# A nanobody against a DUF985 protein from Plectus sambesii

The starting design is a nanobody (VHH) that meets its target, a DUF985 domain-containing protein from Plectus sambesii, with all three CDR loops. CDR1 lies beside the target's Leu18 and Gln19, and CDR2 rests against its Tyr34 and Arg35. CDR3 runs along the target strand from Phe30 to Glu32 and reaches the loops carrying Pro24 and Trp141. All structures and binding outcomes here are computed predictions, with no measurements behind them.

Target sequence, possibly one domain of the protein: MATYLPKNAEALELYKKLQLAAHPECTGWFVEVYRSSLPVLRSEETRTALSSIHFLHDGARPGHWRELKSDELFVWQQGSSLQISIISPDGHLKELVIGNILTDSRAHEYQVAMPANHVFASRVLDSSSYTLTACVVAPAWTMDDFKSCDEAEMLARFPQHAEVIKSYF

Starting nanobody sequence: QVQLQESGGGLVQAGGSLRLSCAGSGRIPIKYTRAWFRQAPGKEREFVSSITGRGDTTVYRDSVKGRFTIARDNAANAVYLQMNSLKPEDTAVYYCAAGASQPFMAYWGQGTQVTVSS

In silico complex, binder last:
């Protein structure tokens, strides 16, 4: 969206300095930093080894439920702690918080991996703030690997987690 | 209003070379990825090459690797595609693109025709 900008002052400064863009498939803002040319196999398909972005998470809007055929790693760098909810293909829910473990007792890790074919959603814990992460995807991110999951689909697939699912909509 | 403008296309014999240029307007952020795509008649547009905003990482379609070289000049807000050892199958309209990442191009040029005769 042409008018979708960070409202938090520090986030807006990061948006400008890193020359971020609104993410077309998620909430928040991003720009690609690296895309490998090293070939790897995923099953019988040749892919490239990894890609990475700066990802600025929006305190005002949770990250929507989504699924990726590659592994994705968030590495916390700055701002508020970030909560991530992950549901495995067989329906097992895992939740954790990444952030500065020296300054926020809710955070116990600096990074989290969302394994391939898991669905996940995320939320900045301070809704007036932001979270900056490095986001690494291996093999490299492509649109063919990505799926946004709406509320009806999520509830149909994982009715046992309805409360957590709805909390991100 | 045109944000990207390609030039340098034309007719060339197989085995020859062409250099495509793409001029970008100042509205396109320097940190955005630049890319070349191509589209042959009756086929879908396909990725050719990309270069990150810092110019430190390039990606090539397998069929052009070793023959094509992408480069950028941030001061001129320009991107180039040097095409060597051209083959008839390289015949296509070549498009310059720019966006926050290789999968997400927000700016597209109008295209330049490259025709490789046997």
């Amino acid at each position: 969206m042409a008018t979708y900008l960070p409202k938090n002052a520090e986030a807006l400064e990061l948006y400008k300095k890193l020359q971020l863009a609104a993410h077309p498939e998620c909430t928040g803002w991003f720009v690609e930093v690296y895309r490998s040319s090293l070939p790897v196999l995923r099953s019988e398909e040749t892919r490239t080894a990894l890609s990475s972005i700066h990802f600025l998470h929006d305190g005002a809007r949770p990250g929507h439920w989504r699924e990726l055929k590659s592994d994705e790693l968030f590495v916390w760098q700055q701002g508020s702690s970030l909560q991530i909810s992950i549901i495995s293909p067989d329906g097992h829910l895992k939740e954790l918080v990444i952030g500065n473990i020296l300054t926020d007792s809710r955070a116990h890790e600096y990074q989290v991996a969302m394994p391939a074919n898991h669905v996940f959603a995320s939320r900045v814990l301070d809704s007036s703030s932001y979270t900056l992460t490095a986001c690494v995807v291996a093999p490299a991110w492509t649109m063919d690997d990505f799926k946004s999951c709406d509320e009806a689909e999520m509830l149909a697939r994982f009715p046992q987690h309805a409360e957590v699912i709805k909390s991100y909509f | 209003q045109v944000q990207l403008q390609e030039s340098g296309g034309g007719l060339v014999q197989a085995g020859g070379s062409l250099r495509l240029s793409c001029a970008g307007s100042g509205r396109i952020p320097i940190k955005y990825t630049r890319a070349w795509f191509r589209q042959a008649p009756g086929k879908e547009r396909e990725f050719v090459s990309s270069i990150t905003g810092r110019g430190d990482t390039t990606v090539y379609r397998d069929s052009v690797k070793g023959r094509f070289t992408i480069a950028r000049d941030n001061a001129a807000n320009a991107v180039y595609l040097q095409m060597n050892s051209l083959k008839p199958e390289d015949t296509a309209v070549y498009y310059c693109a720019a966006g926050a990442s290789q999968p997400f191009m927000a700016y597209w040029g109008q295209g330049t025709q490259v025709t490789v005769s046997s």

Numbering is sequential along each chain and follows no antibody scheme. Each variant is compared with the parent, the best design at that point.

## The CDR3 and CDR1 contacts

The first variant changes the nanobody's phenylalanine 104 to valine. The phenylalanine ring sits among the target's His23, Pro24, Glu25, Phe30, Trp141 and Met143. Predicted affinity is about unchanged, and the parent stays. Valine reaches only Pro24 and Phe30, which suggests that filling the whole patch is not essential.

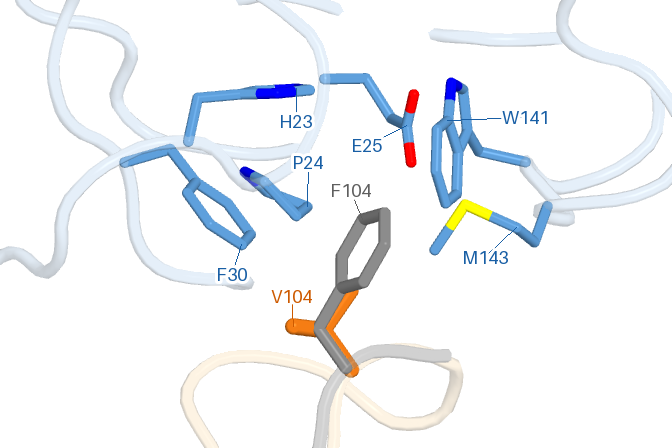
Phenylalanine 104 to valine, with the old side chain in gray, the new one in orange, and target residues His23, Pro24, Glu25, Phe30, Trp141 and Met143 in blue. Only one of the repeated predictions is pictured each time, with dashes for its possible hydrogen bonds; the text goes by what most predictions agree on, which may be fewer bonds.

In CDR1, proline 29 to histidine replaces a residue that leans on the target's Gln19. The variant ranks far lower and is dropped. The model cannot place it reliably on the target, so there are no contacts to explain the loss.

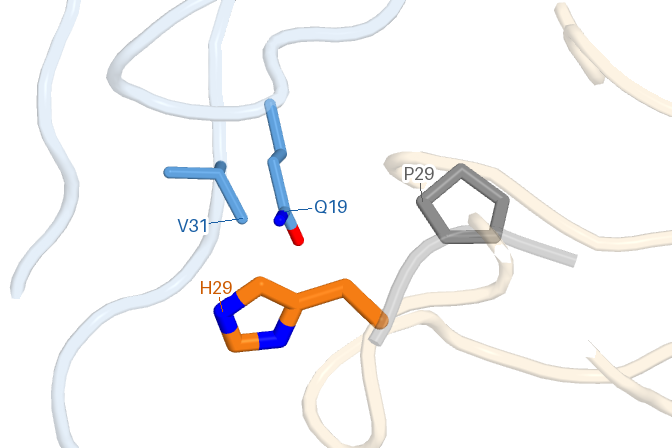
Proline 29 to histidine, with the target's Gln19 and Val31.

Nearby is lysine 31 to isoleucine. The nanobody's lysine lies against the target's Leu18 and Gln19, and its backbone hydrogen-bonds to Gln19. By the model, this variant is much less likely to bind, and its placement is uncertain. Isoleucine branches close to the backbone, which may disturb the loop shape that supports the bond.

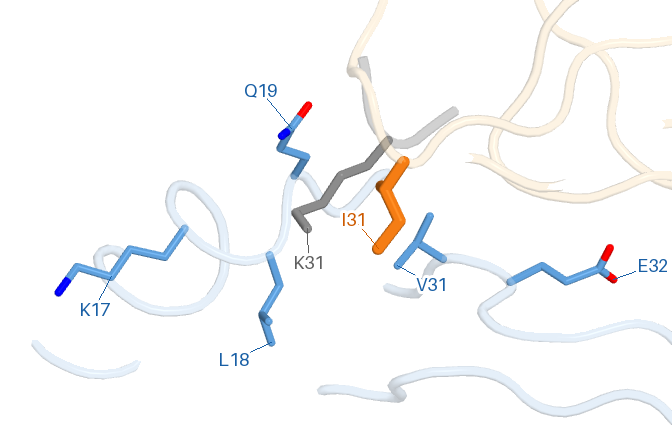
Lysine 31 to isoleucine, near the target's Lys17, Leu18 and Gln19.

Phenylalanine 104 to methionine puts a flexible chain in place of the CDR3 ring that spans the target's Pro24 and Trp141 patch. Predicted affinity decreases. Methionine keeps His23, Pro24, Phe30 and Trp141 but loses Glu25 and Met143. Valine loses more without a penalty, so the contacts alone do not explain the result.

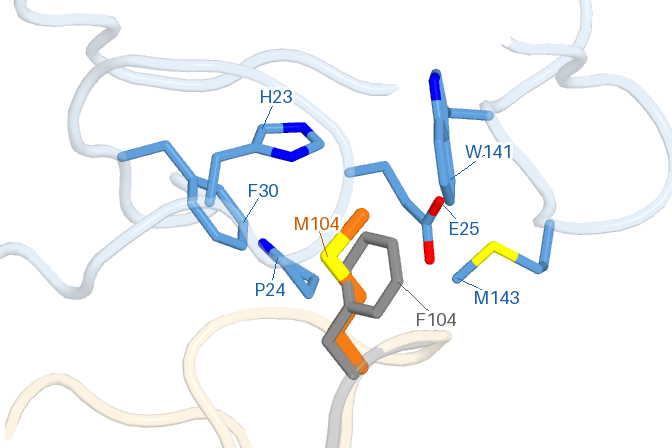
Phenylalanine 104 to methionine, among the target's His23, Pro24, Phe30 and Trp141.

The nanobody's Ala100 touches the target's Phe30 and Val31 and forms a backbone-to-backbone hydrogen bond with its Glu32. With alanine 100 to valine, the design ranks far lower. No dependable binding arrangement emerges. The two backbones come close here, probably leaving little room for a larger side chain.

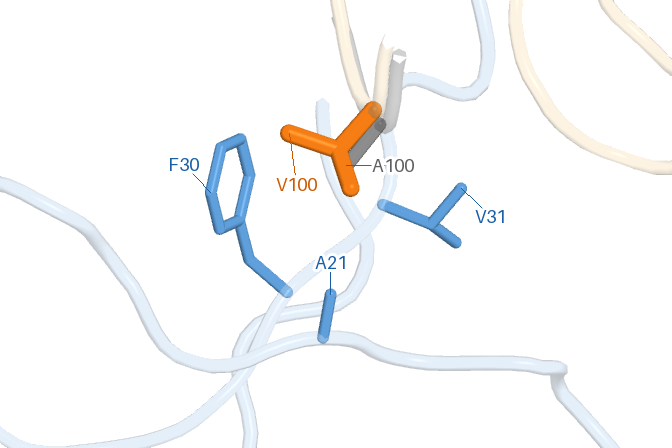
Alanine 100 to valine, beside the target's Ala21, Phe30 and Val31.

Serine 101 to glutamate alters the next CDR3 residue, which is tucked against the target's Phe30 and Glu32. Predicted affinity falls sharply, and the parent is retained. The modelled complex is too uncertain to read, but extra bulk is a plausible cause, perhaps compounded by a negative charge beside Glu32.

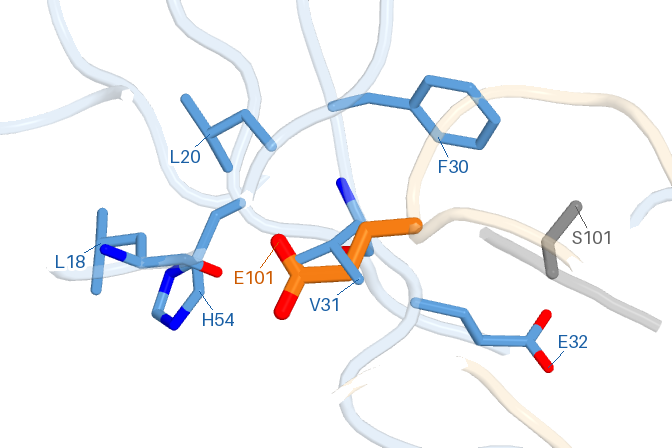
Serine 101 to glutamate, laid onto the earlier design's pose, with target residues including Phe30 and Glu32.

## CDR2 beside the target strand

Threonine 52 to methionine lengthens a CDR2 residue that only grazes the target's Val33. The variant ranks level with the parent and is not kept. Methionine reaches the target's Tyr34 and Arg35, and the nanobody's Arg54 comes to touch the target's Val31. The cost of holding a flexible side chain still may offset these additions.

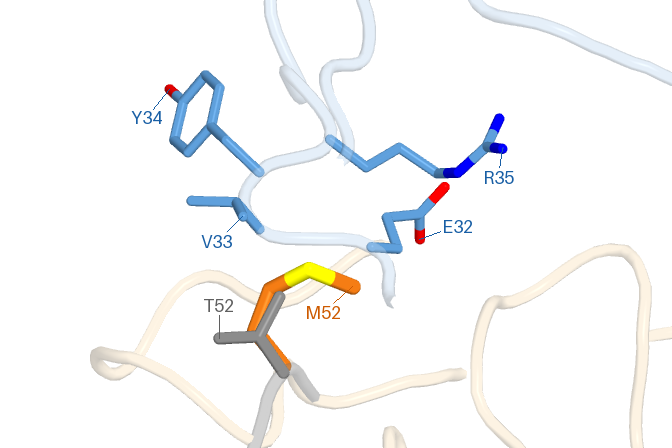
Threonine 52 to methionine, along the target's Glu32, Val33, Tyr34 and Arg35.

## CDR1 around the target's Gln19

Lysine 31 to arginine keeps the positive charge on the nanobody residue that adjoins the target's Leu18 and Gln19. Predicted affinity increases, and this variant becomes the parent. Arginine makes the same contacts as lysine, including the backbone hydrogen bond to Gln19, so they offer no clear reason for the gain.

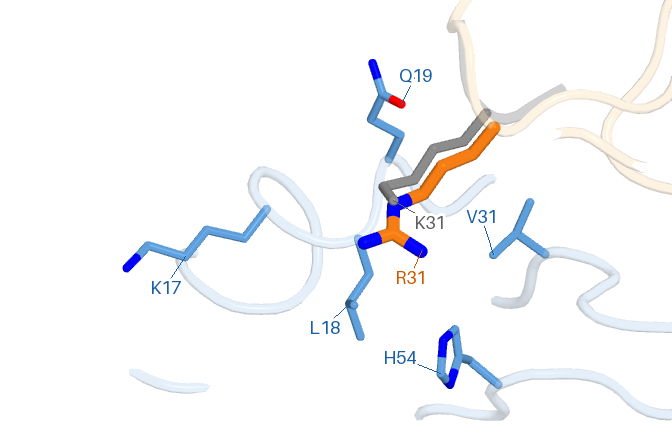
Lysine 31 to arginine, with the target's Lys17, Leu18, Gln19, Val31 and His54.

The neighbouring substitution is tyrosine 32 to tryptophan, where the nanobody's tyrosine makes only glancing contact with the target's Gln19, Ala21 and Val31. The model finds this variant more likely to bind, and it is carried forward. Tryptophan rests on Ala21 and hydrogen-bonds to the backbone of Gln19, while the nanobody's Arg31 gains a bond to the backbone of the target's Lys17. The indole offers both a broad face and an NH donor, which probably seats CDR1 more firmly.

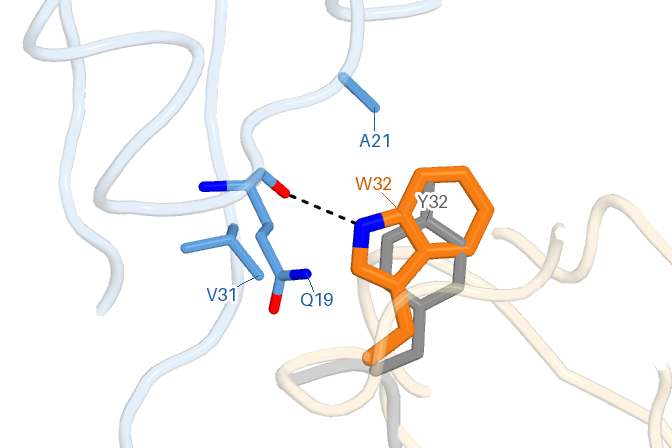
Tyrosine 32 to tryptophan, beside the target's Gln19, Ala21 and Val31.

Proline 29 to tyrosine brings an aromatic ring to another CDR1 contact with the target's Gln19. The ranking holds steady, and proline stays. Tyrosine lies against Gln19 just as proline does. Proline is therefore not strictly required in this parent, and size alone is unlikely to explain the histidine result in the earlier one.

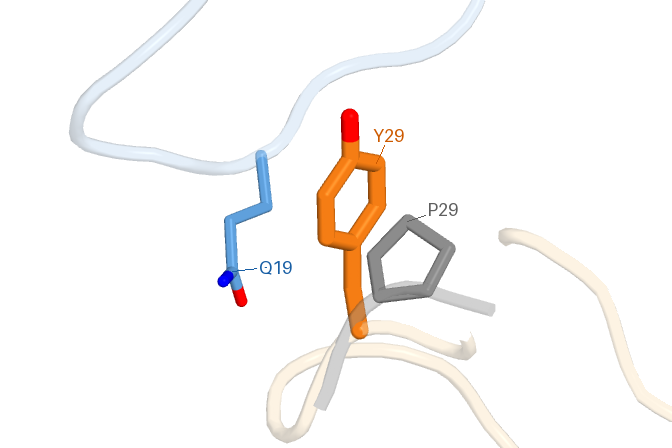
Proline 29 to tyrosine, next to the target's Gln19.

## CDR2 and CDR3 along Phe30 to Arg35 of the target

In CDR2, threonine 57 to glutamine changes a residue that now touches the target's Tyr34. The variant is about as likely to bind as the parent, by the model, and is set aside. Glutamine keeps the contact and adds a hydrogen bond to Tyr34. Such a bond may do little more than replace one to water.

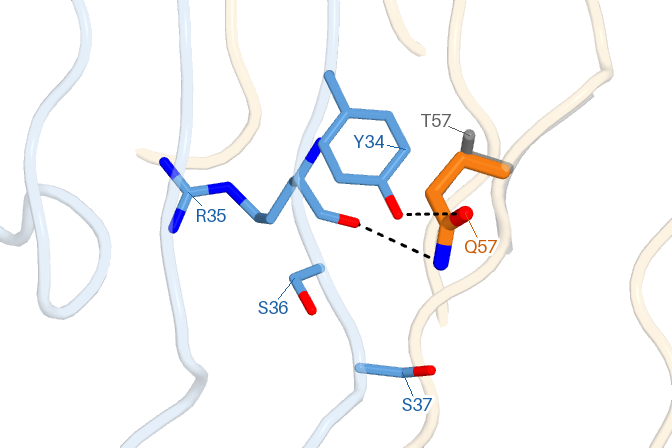
Threonine 57 to glutamine, near the target's Tyr34, Arg35, Ser36 and Ser37.

Alanine 100 to arginine introduces a long, charged side chain where CDR3 touches the target's Phe30 and pairs with the backbone of its Glu32. Predicted affinity decreases steeply. Arginine preserves both interactions, reaches the target's Ala21 and hydrogen-bonds to the backbone of its Ala22. These additions do not account for the drop, but together with the valine result it suggests that the site needs a small residue.

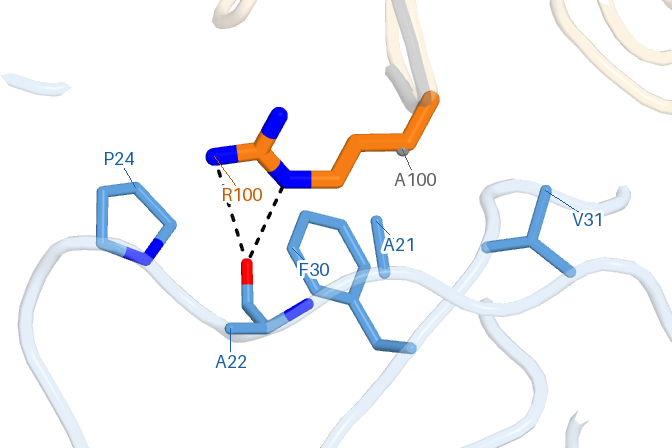
Alanine 100 to arginine, with the target's Ala21, Ala22, Pro24, Phe30 and Val31.

Threonine 52 to isoleucine makes the CDR2 residue that brushes the target's Val33 larger and nonpolar. This variant ranks higher and takes over as the parent. Isoleucine settles against the target's Glu32 and Arg35, although the nanobody's Gln102 loses a hydrogen bond to Arg35. A compact, branched side chain may fit the hydrocarbon portions of these charged residues better than polar threonine or flexible methionine does.

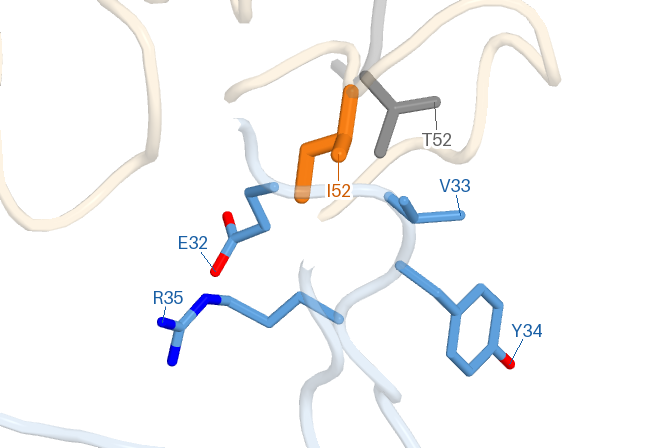
Threonine 52 to isoleucine, against the target's Glu32, Val33, Tyr34 and Arg35.

Serine 101 to tyrosine places a ring at the CDR3 contact with the target's Phe30 and Glu32. The model makes this variant far less likely to bind. Tyrosine still touches both, but the nanobody's Ala100 loses the target's Phe30, its Pro103 loses Arg35, and its Phe104 loses Pro24. The ring appears to push CDR3 out of position, consistent with glutamate also being too large.

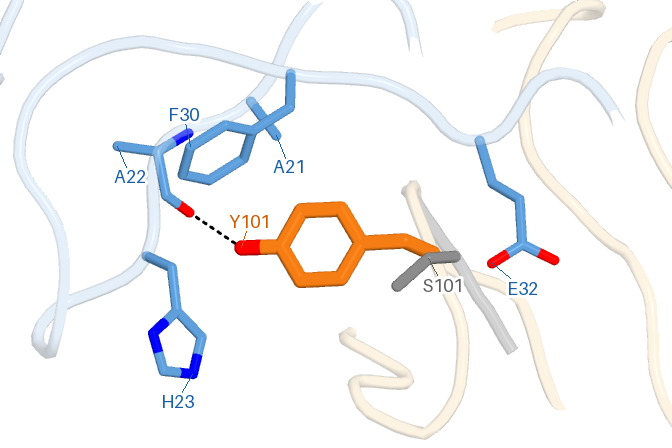
Serine 101 to tyrosine, with the target's Ala21, Ala22, His23, Phe30 and Glu32.

Isoleucine 52 to valine trims a carbon from the CDR2 side chain lying on the target's Glu32 and Arg35. Predicted affinity scarcely moves, so isoleucine remains. Valine holds both contacts and also touches the target's Tyr34, supporting the idea that compact, nonpolar branching suits this spot.

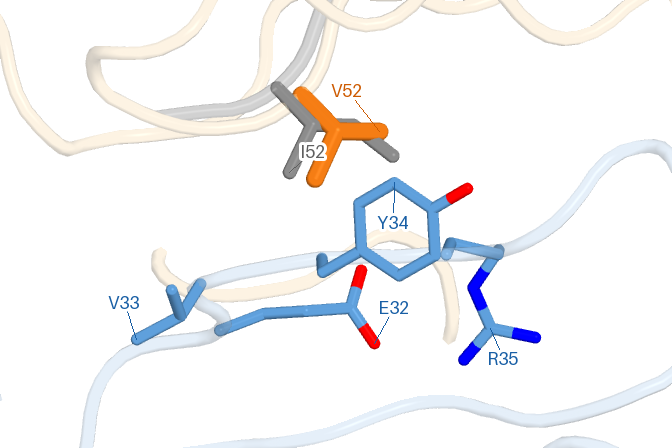
Isoleucine 52 to valine, beside the target's Glu32, Val33, Tyr34 and Arg35.

Isoleucine 52 to tyrosine presents a ring and a hydroxyl to the same target pair, Glu32 and Arg35. The variant ranks far below the parent. Tyrosine touches and hydrogen-bonds to both, so lost contacts are not the explanation. Its rigid bulk may be hard to accommodate here.

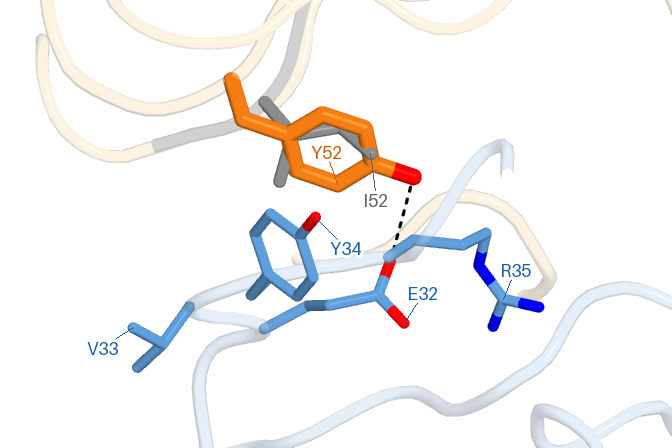
Isoleucine 52 to tyrosine, with the target's Glu32, Val33, Tyr34 and Arg35.

## CDR1 side chains and backbone

Arginine 31 to alanine removes a nanobody side chain that touches the target's Leu18 and Gln19 and hydrogen-bonds to the backbone of its Lys17. The two designs rank about equally, and arginine is retained. Alanine loses Lys17 and Leu18 but keeps the Gln19 contact and backbone bond. Meanwhile, the nanobody's Ile52 picks up the target's Tyr34, and its Arg54 bonds to Gln19. These shifts may compensate, and they suggest that a positive charge at 31 is dispensable in this parent.

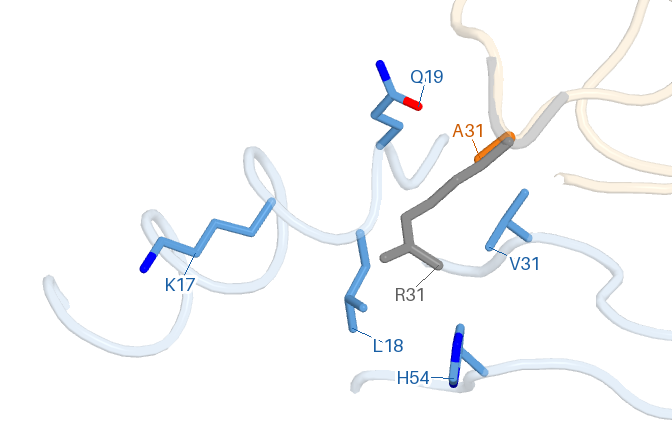
Arginine 31 to alanine, near the target's Lys17, Leu18 and Gln19.

The nanobody's Ile30 hydrogen-bonds to the target's Gln19 through its backbone. Changing isoleucine 30 to serine leaves predicted affinity much the same, and the parent stands. Serine keeps that bond and adds one from its hydroxyl to Gln19, so the backbone probably matters more here than the side chain.

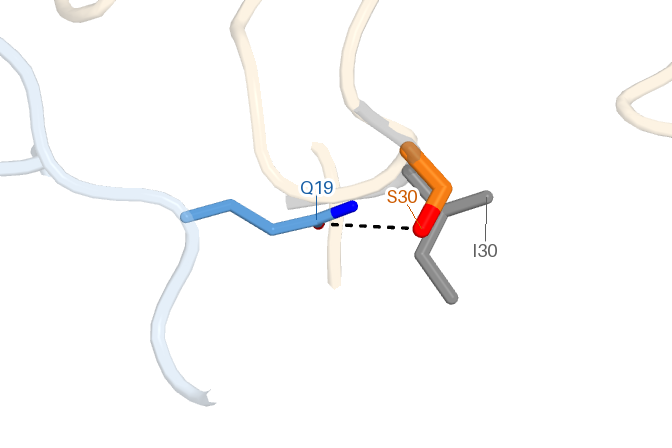
Isoleucine 30 to serine, beside the target's Gln19.

## The resulting interface

The best design combines lysine 31 to arginine, tyrosine 32 to tryptophan and threonine 52 to isoleucine. It ranks far higher than the starting nanobody, and its interface is predicted with confidence.

Its sequence: QVQLQESGGGLVQAGGSLRLSCAGSGRIPIRWTRAWFRQAPGKEREFVSSIIGRGDTTVYRDSVKGRFTIARDNAANAVYLQMNSLKPEDTAVYYCAAGASQPFMAYWGQGTQVTVSS

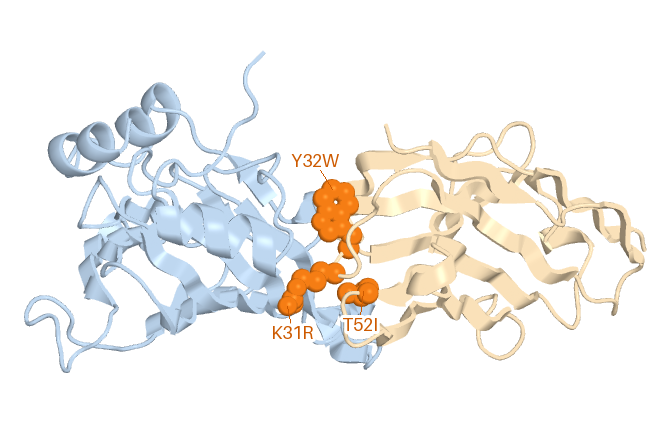
The whole final complex, with the target in pale blue, the nanobody in pale orange, and side chains that differ from the start as orange spheres.

## What the target wants from a binder

Around the target's Gln19, the predictions favor a CDR1 that hydrogen-bonds through its backbone at positions 30 and 31, with tryptophan at 32 resting on the target's Ala21. At nanobody position 31, arginine ranks above lysine, though alanine matches it in the final background, and isoleucine is best avoided. Position 29 accepts proline or tyrosine, while histidine fares poorly.

Against the target's Glu32 and Arg35, the predictions favor isoleucine or valine at nanobody position 52 and strongly disfavor tyrosine. Added hydrogen bonds from the side chains at 30 or 57 bring no predicted gain.

Along the target's Phe30 to Glu32, the predictions favor the original CDR3, with small Ala100 and Ser101 and backbone bonds to Glu32 from positions 100 and 102. The nanobody's Pro103, which was not varied, and Phe104 extend the interface to the target's Trp141, with valine tolerated at 104 and methionine less so. The most consistent thing to avoid is bulk at 100 and 101, where every enlargement tried sharply lowers predicted affinity.